# Minibinder design against an N-acetyltransferase

Target N-acetyltransferase: MNRGARSSSAAVNYKAEFRQALVRRGATIGANATIVCGTTIGQYAFIGAGAVVTRDVPAHALMVGAPAHRTGWMSRAGEKLGLDLVCPRTGERYREAAPGQLVLADMQR

Starting binder: MYVIKLRDKKTGQEAVILMGGDSESHRKKAERVAEALKAFLESEGIPVDAEVYKAPYDTEFEVRYPADGKKSALERKLESEDFVEIVREALR

Structure prediction before any mutation:
């Protein structure tokens, strides 16, 4: 007996559980985008048309390409952020709390 | 969206792939991806059943994983660069 004989790997080595490619609030999946279930698509992320996603996507990320790479950030209003990280529609300011992690900053008066 | 559900014939472990779009053209693309993946996985020693169907974006899927919570051999292949290339080729 070695390394998961057929009977042990077929019956005993799994369990069922609910899964989705967890598409969080406000995320957009473009036409022909491909997502492997078990990854998390963070809130307000935008998966560009034709992108192939095989890993978790940060909240607010704009993802393009195959394999998908982040090329920008999206506001929660659905607008692409410029380098100033300010939503052009709402004025909401964002900051990168850690590399690859965008969060809403406190509004400055 | 279209769904490709794969089931490893040896282990019963499963994976699900979501593809955006809701037209017949998108369905045909999902079918091409499923066929290419089936051939690839069989060549890698993971014979699978593959099913393609349309589902709402908010569908939850019951998916069989290894009991220890680790990624299955099937799931590991879907994270590979080979998977990305297969999808790119099928969608040309």
């Amino acid at each position: 007996m070695n390394r998961g004989a057929r009977s042990s790997s077929a019956a005993v080595n799994y369990k069922a559980e609910f899964r989705q490619a967890l598409v969080r609030r406000g995320a957009t999946i473009g036409a022909n985008a491909t997502i492997v279930c078990g990854t998390t698509i963070g809130q307000y992320a935008f998966i560009g048309a034709g992108a192939v996603v095989t890993r978790d996507v940060p909240a607010h990320a704009l993802m393009v390409g195959a394999p998908a790479h982040r090329t920008g950030w999206m506001s929660r209003a659905g607008e692409k952020l410029g380098l100033d990280l300010v939503c052009p529609r709402t004025g909401e300011r964002y900051r990168e709390a850690a590399p690859g992690q965008l969060v809403l900053a406190d509004m400055q008066r | 969206m279209y769904v490709i559900k794969l089931r490893d014939k040896k282990t019963g472990q499963e994976a699900v792939i979501l593809m955006g779009g809701d037209s017949e053209s998108h369905r045909k693309k999902a079918e091409r991806v499923a066929e290419a993946l089936k051939a690839f996985l069989e060549s890698e020693g993971i014979p699978v059943d593959a099913e393609v169907y349309k589902a709402p974006y908010d569908t939850e899927f019951e998916v069989r994983y290894p009991a220890d919570g680790k990624k299955s051999a099937l799931e590991r292949k879907l994270e590979s660069e080979d998977f990305v290339e297969i999808v790119r080729e099928a969608l040309r």

All structures and effects on binding described here are computed predictions rather than measurements.

1. The first round makes M19W in the binder's strand 2, K29D in helix 1 and E62D in strand 4. M19 grazes target A33 and T34, K29 touches target N32, and E62 meets target A16. The predicted effect is negative. The variant cannot be placed reliably on the target, so contacts offer no explanation, and the starting design remains the current lead.

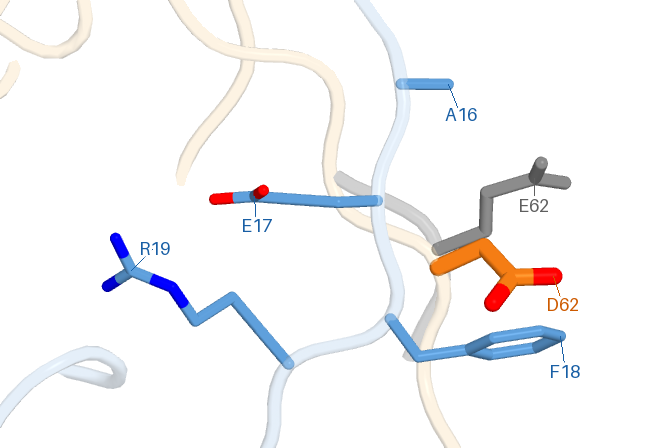
E62D near target A16 to R19, with the variant laid onto the earlier pose (old side chain gray, new orange, target blue). In every panel, a dashed line is a polar contact in that particular model; the text goes by what most predictions agree on, which may be fewer bonds.

2. Next come the loop mutation K71V, E79Q in helix 2 and F83V in helix 3. K71 has no lasting contact, E79 brushes target T54, and F83 rests against target V36, V52 and T54. The predicted effect is strongly positive, and all three carry forward. V71 and V83 make no consistent contact, but Q79 hydrogen-bonds to the backbone of target C37, and binder A15, L18 and H26 gain contacts. Glutamine's amide can donate a hydrogen bond where glutamate cannot, which may contribute.

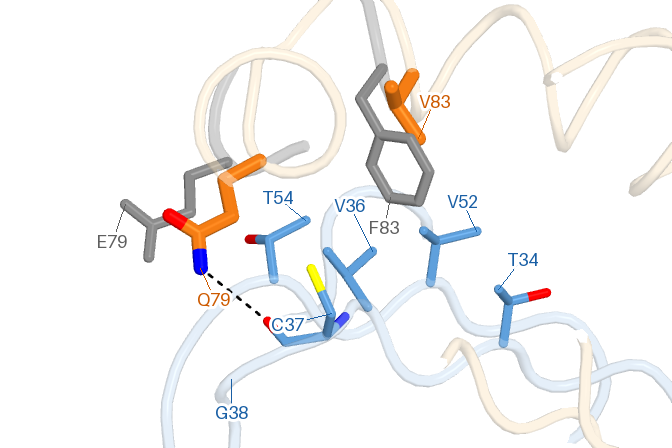
F83V and E79Q with target V36, C37, V52 and T54.

3. A15W and I17Y in strand 2 accompany L78Y in helix 2. A15 and L78 touch target C37, while I17 skims target T34, I35 and C37. A large negative effect is predicted. No dependable binding arrangement emerges, perhaps because three added aromatic side chains overcrowd the area around target C37.

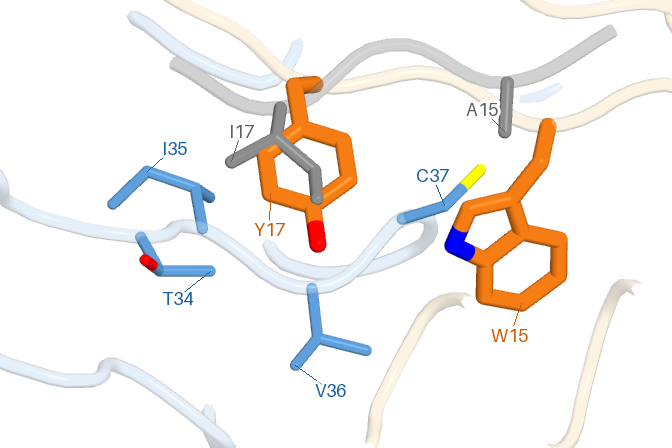
I17Y and A15W beside target T34 to C37.

4. Y57L and T59D alter the loop before strand 4, where Y57 touches target V23 and T59 has no regular partner. The predicted effect is strongly positive, making this the current lead. L57 stays against target V23, and D59 forms a salt bridge with target R25, a plausible source of the gain. The binder also shifts, with its V63 now pairing with the backbone of target A21 instead of E17.

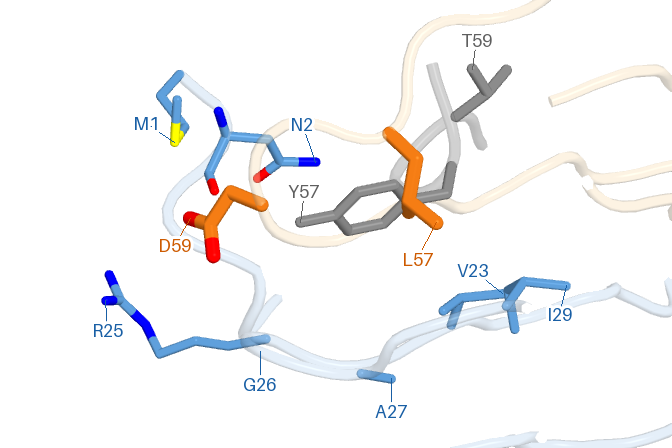
T59D and Y57L near target V23 and R25, with the old binder laid onto the new pose.

5. This round combines the loop mutations L57M and A67S with L78F. L57 touches target V23, A67 meets target E17 and R19, and L78 lies against target C37. The prediction is negative. S67 additionally reaches target F18, and F78 target V36, but binder Q79 loses its hold on target V36 and C37. The new ring may be displacing its neighbor.

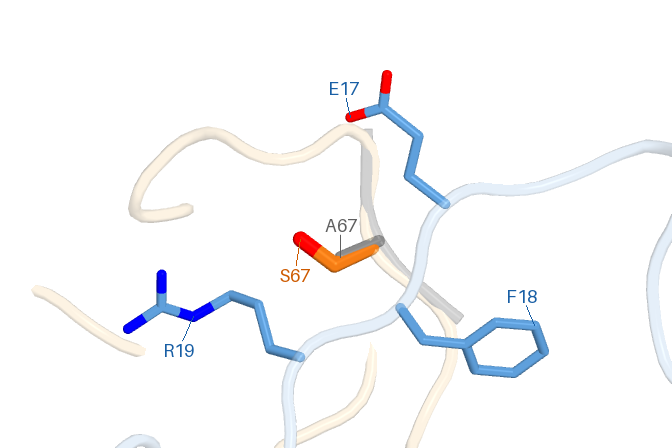
A67S with target E17 to R19, the old binder laid onto the new pose.

6. F61I and E62D both fall in strand 4. F61 leans on target V23 and pairs with its backbone, while E62 contacts target Q20 and L22. Here the predicted effect is negative. The binder moves, leaving I61 only grazing target R19 to A21 and D62 against target F18. Binder E60 loses its salt bridge to target R24, so a slipped strand is the likely cost.

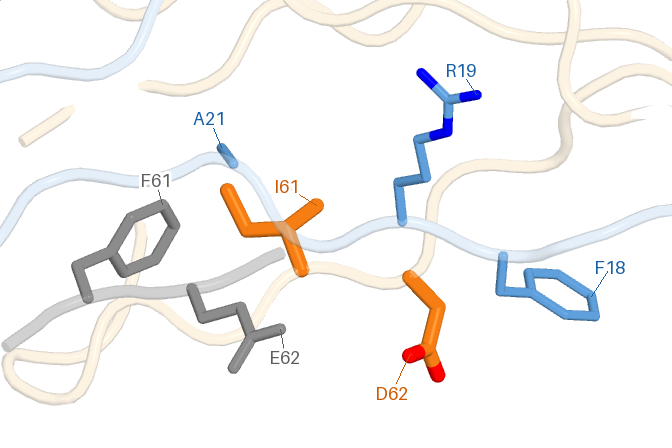
E62D and F61I near target F18, R19 and A21, with the old binder laid onto the new pose.

7. L18F in strand 2 is paired with V63L in strand 4. L18 sits against target A21 and I35, and V63 bonds to the backbone of target A21. The effect is predicted to be strongly negative. In a shifted pose, binder F18 keeps target I35 but loses A21, and L63 pairs with target E17. The extra bulk may push strand 4 out of the alignment reached in round 4.

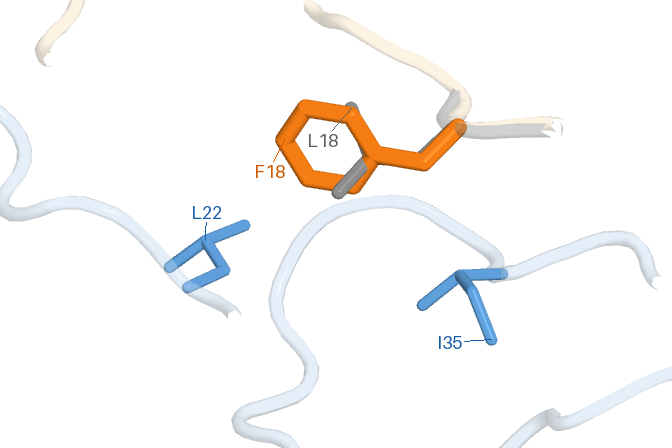
L18F with target L22 and I35, the old binder laid onto the new pose.

8. V16A in strand 2 joins the strand 4 charge reversals E62R and R64E. V16 pairs with the backbone of target C37, E62 touches target Q20 and L22, and R64 meets target F18. The predicted effect is about neutral, and the current lead stays. R62 hydrogen-bonds to target Q20 and E64 to target S8, while binder A16 keeps only faint contact. Gains and losses may cancel.

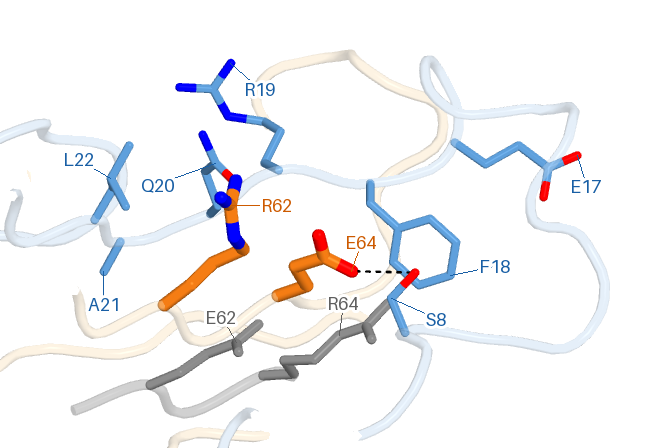
E62R and R64E with target S8, F18, Q20 and L22.

9. F61L comes with A67S and D68G in the loop after strand 4. F61 engages target V23, A67 meets target E17 and R19, and D68 brushes target A16 and E17. The predicted effect is positive, and all three enter the current lead. L61 and S67 preserve their backbone bonds, G68 adds one to target E17, and binder M1 reaches target I29. Glycine's flexibility, and the removal of a negative charge near target E17, probably let the loop approach.

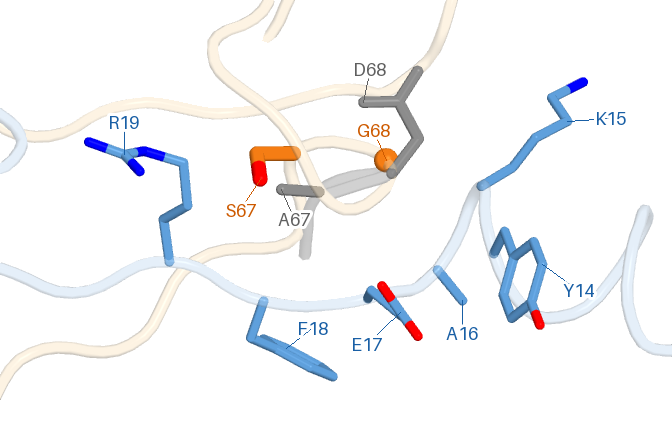
A67S and D68G alongside target Y14 to R19.

10. V16A, L18F and V71L are tried together. V16 bonds to the backbone of target C37, L18 contacts target A21 and I35, and V71 now touches target R19. The prediction is strongly negative. Both strand positions keep their backbone bonds, and binder F18 additionally reaches target L22 and V23, while L71 nearly loses target R19. These contacts do not explain so large a drop, though the ring may fit poorly.

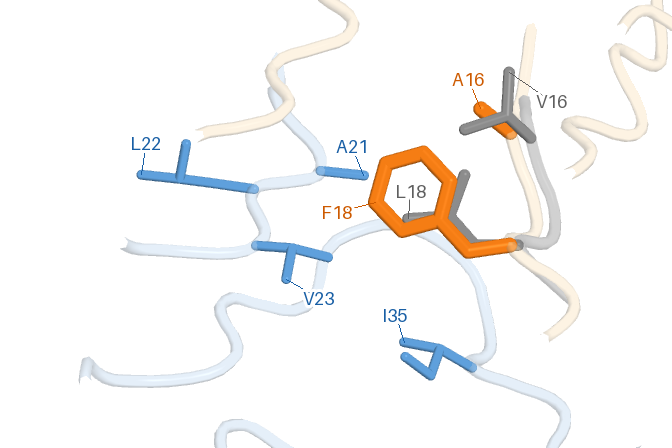
L18F and V16A with target A21, L22, V23 and I35.

11. Strand 4 receives E62Y, V63H and Y65S. E62 touches target Q20 and L22, and V63 pairs with target A21. Y65 lies along target R19 and Q20, hydrogen-bonding to the backbones of target R19 and G38. A negative effect is predicted. Y62, H63 and S65 merely touch target Q20, L22 and F18, respectively, and the following loop loses its bonds to target E17. The strand pairing appears to unzip.

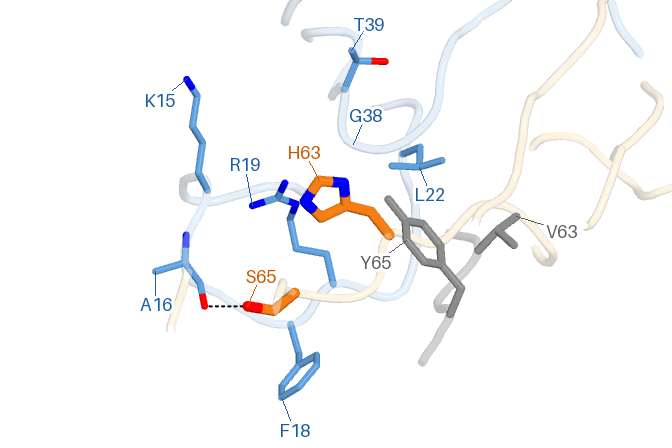
Y65S and V63H near target F18, R19, L22 and G38, with the old binder laid onto the new pose.

12. The mutations here are I17N, D59E and L78I. I17 touches target V36, D59 forms its salt bridge with target R25, and L78 meets target C37. Their predicted effect is negative. Those contacts survive, and N17 and E59 add hydrogen bonds to the target backbone, so the cause is unclear. Burying a polar asparagine against target V36 may cost more than its bond returns.

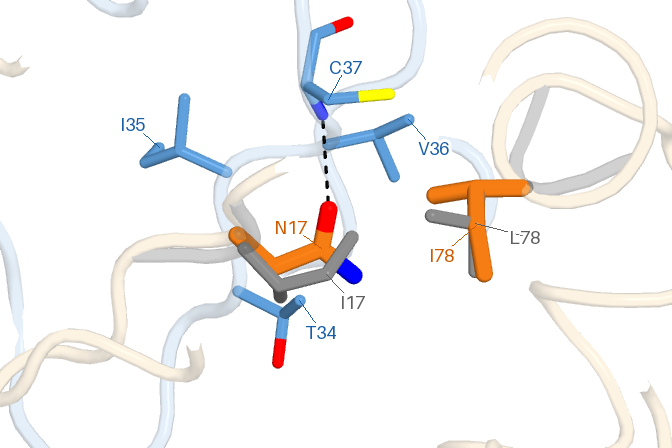
I17N and L78I beside target T34 to C37.

13. L61M, Y65W and Q79E follow. L61 pairs with target V23, while Y65 and Q79 hydrogen-bond to the backbones of target G38 and C37, respectively. The predicted effect comes out negative. M61 keeps its pairing, and W65 touches more of the target but loses the G38 bond. E79 retains only glancing contact. Removing the tyrosine hydroxyl and the glutamine amide plausibly explains the decline.

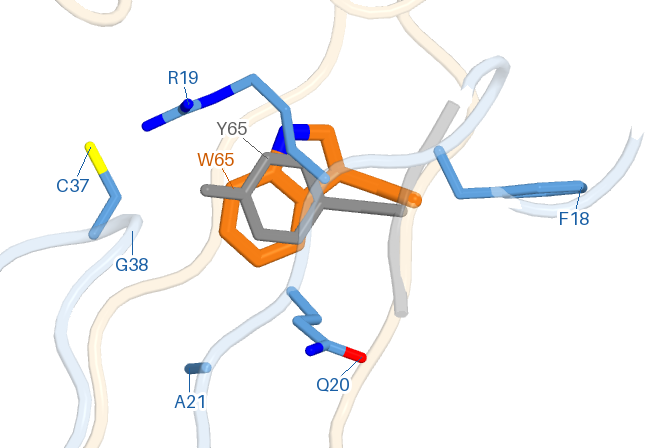
Y65W with target R19, Q20, A21, C37 and G38.

14. V16Y and I17H are combined with H26F in helix 1. V16 pairs with target C37, I17 touches target V36, and H26 rests on target A31. For this set the prediction is negative. H17 bonds to the backbone of target C37 and F26 also reaches target N32, but Y16 loses its pairing. Aromatic residues may suit this stretch of strand less than β-branched ones.

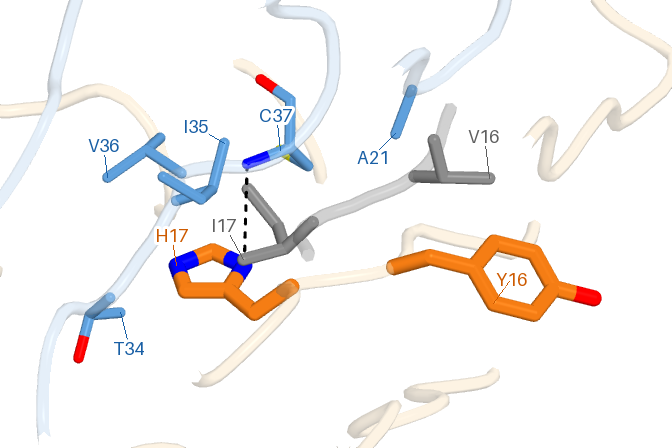
I17H and V16Y with target A21 and T34 to C37.

15. A15I and L18F accompany E75A in helix 2. A15 touches target C37, L18 contacts target A21 and I35, and E75 forms a salt bridge with target R19. The predicted effect is large and negative. The binder's placement is too uncertain to assign contacts, but crowding along strand 2 and the missing charge are both possible causes.

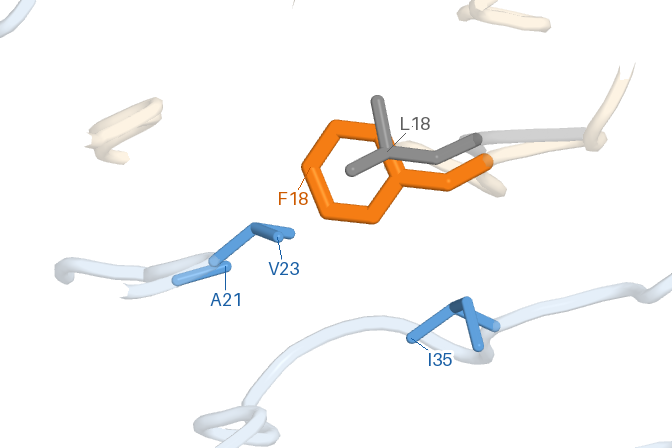
L18F near target A21, V23 and I35.

16. This round makes L61T and L78F, where L61 pairs with target V23 and L78 touches target C37. The predicted effect is negative. T61 keeps its backbone bond and F78 adds target V36, but binder M1 leaves target I29, and Q79 loses target V36 and its bond to C37. The echo of round 5 suggests that F78 dislodges Q79.

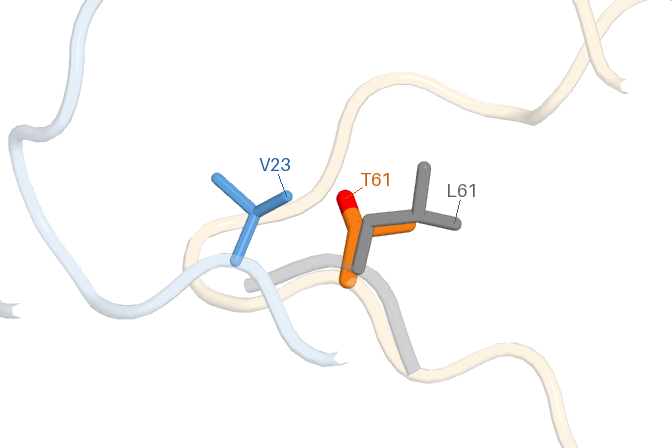
L61T beside target V23.

The best design is the current lead from round 9, carrying Y57L, T59D, F61L, A67S, D68G, K71V, E79Q and F83V. Their combined predicted effect is strongly positive, and the interface is modelled with confidence.

Final binder: MYVIKLRDKKTGQEAVILMGGDSESHRKKAERVAEALKAFLESEGIPVDAEVYKAPLDDELEVRYPSGGKVSALERKLQSEDVVEIVREALR

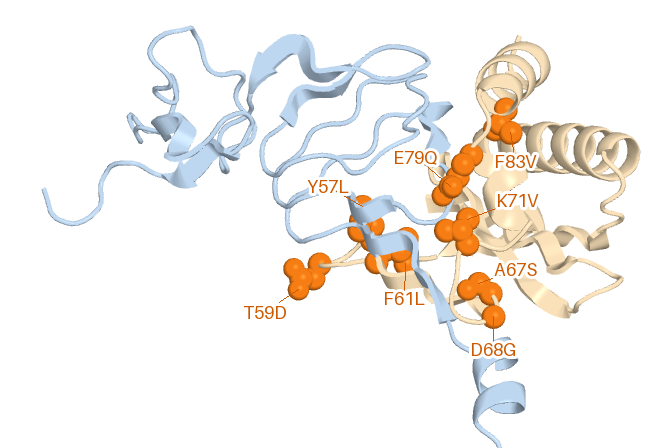
The final complex, with the target pale blue, the binder pale orange and side chains that differ from the start as orange spheres.

The predictions favor a binder that pairs backbones with two target segments. Binder V16, L18 and G20 follow target N32 to C37, while L61, V63, Y65, S67 and G68 follow target E17 to V23.

Because mutations always come in groups, individual side-chain preferences are inferences. Strand 2 appears to need a small residue at 15 and aliphatic ones at 16 to 18, and glycine suits loop position 68. Acidic binder residues at 59, 60 and 75 complement target R25, R24 and R19, respectively. Binder Y65 and Q79 supply hydrogen bonds to the backbones of target G38 and C37, while binder V84 and V87 cover target V52.

The predictions argue against added bulk on strand 2, especially L18F, which appears only in strongly negative rounds. They also disfavor aromatic residues at binder position 78, glutamate at 79, and mutations that shift or unzip strand 4.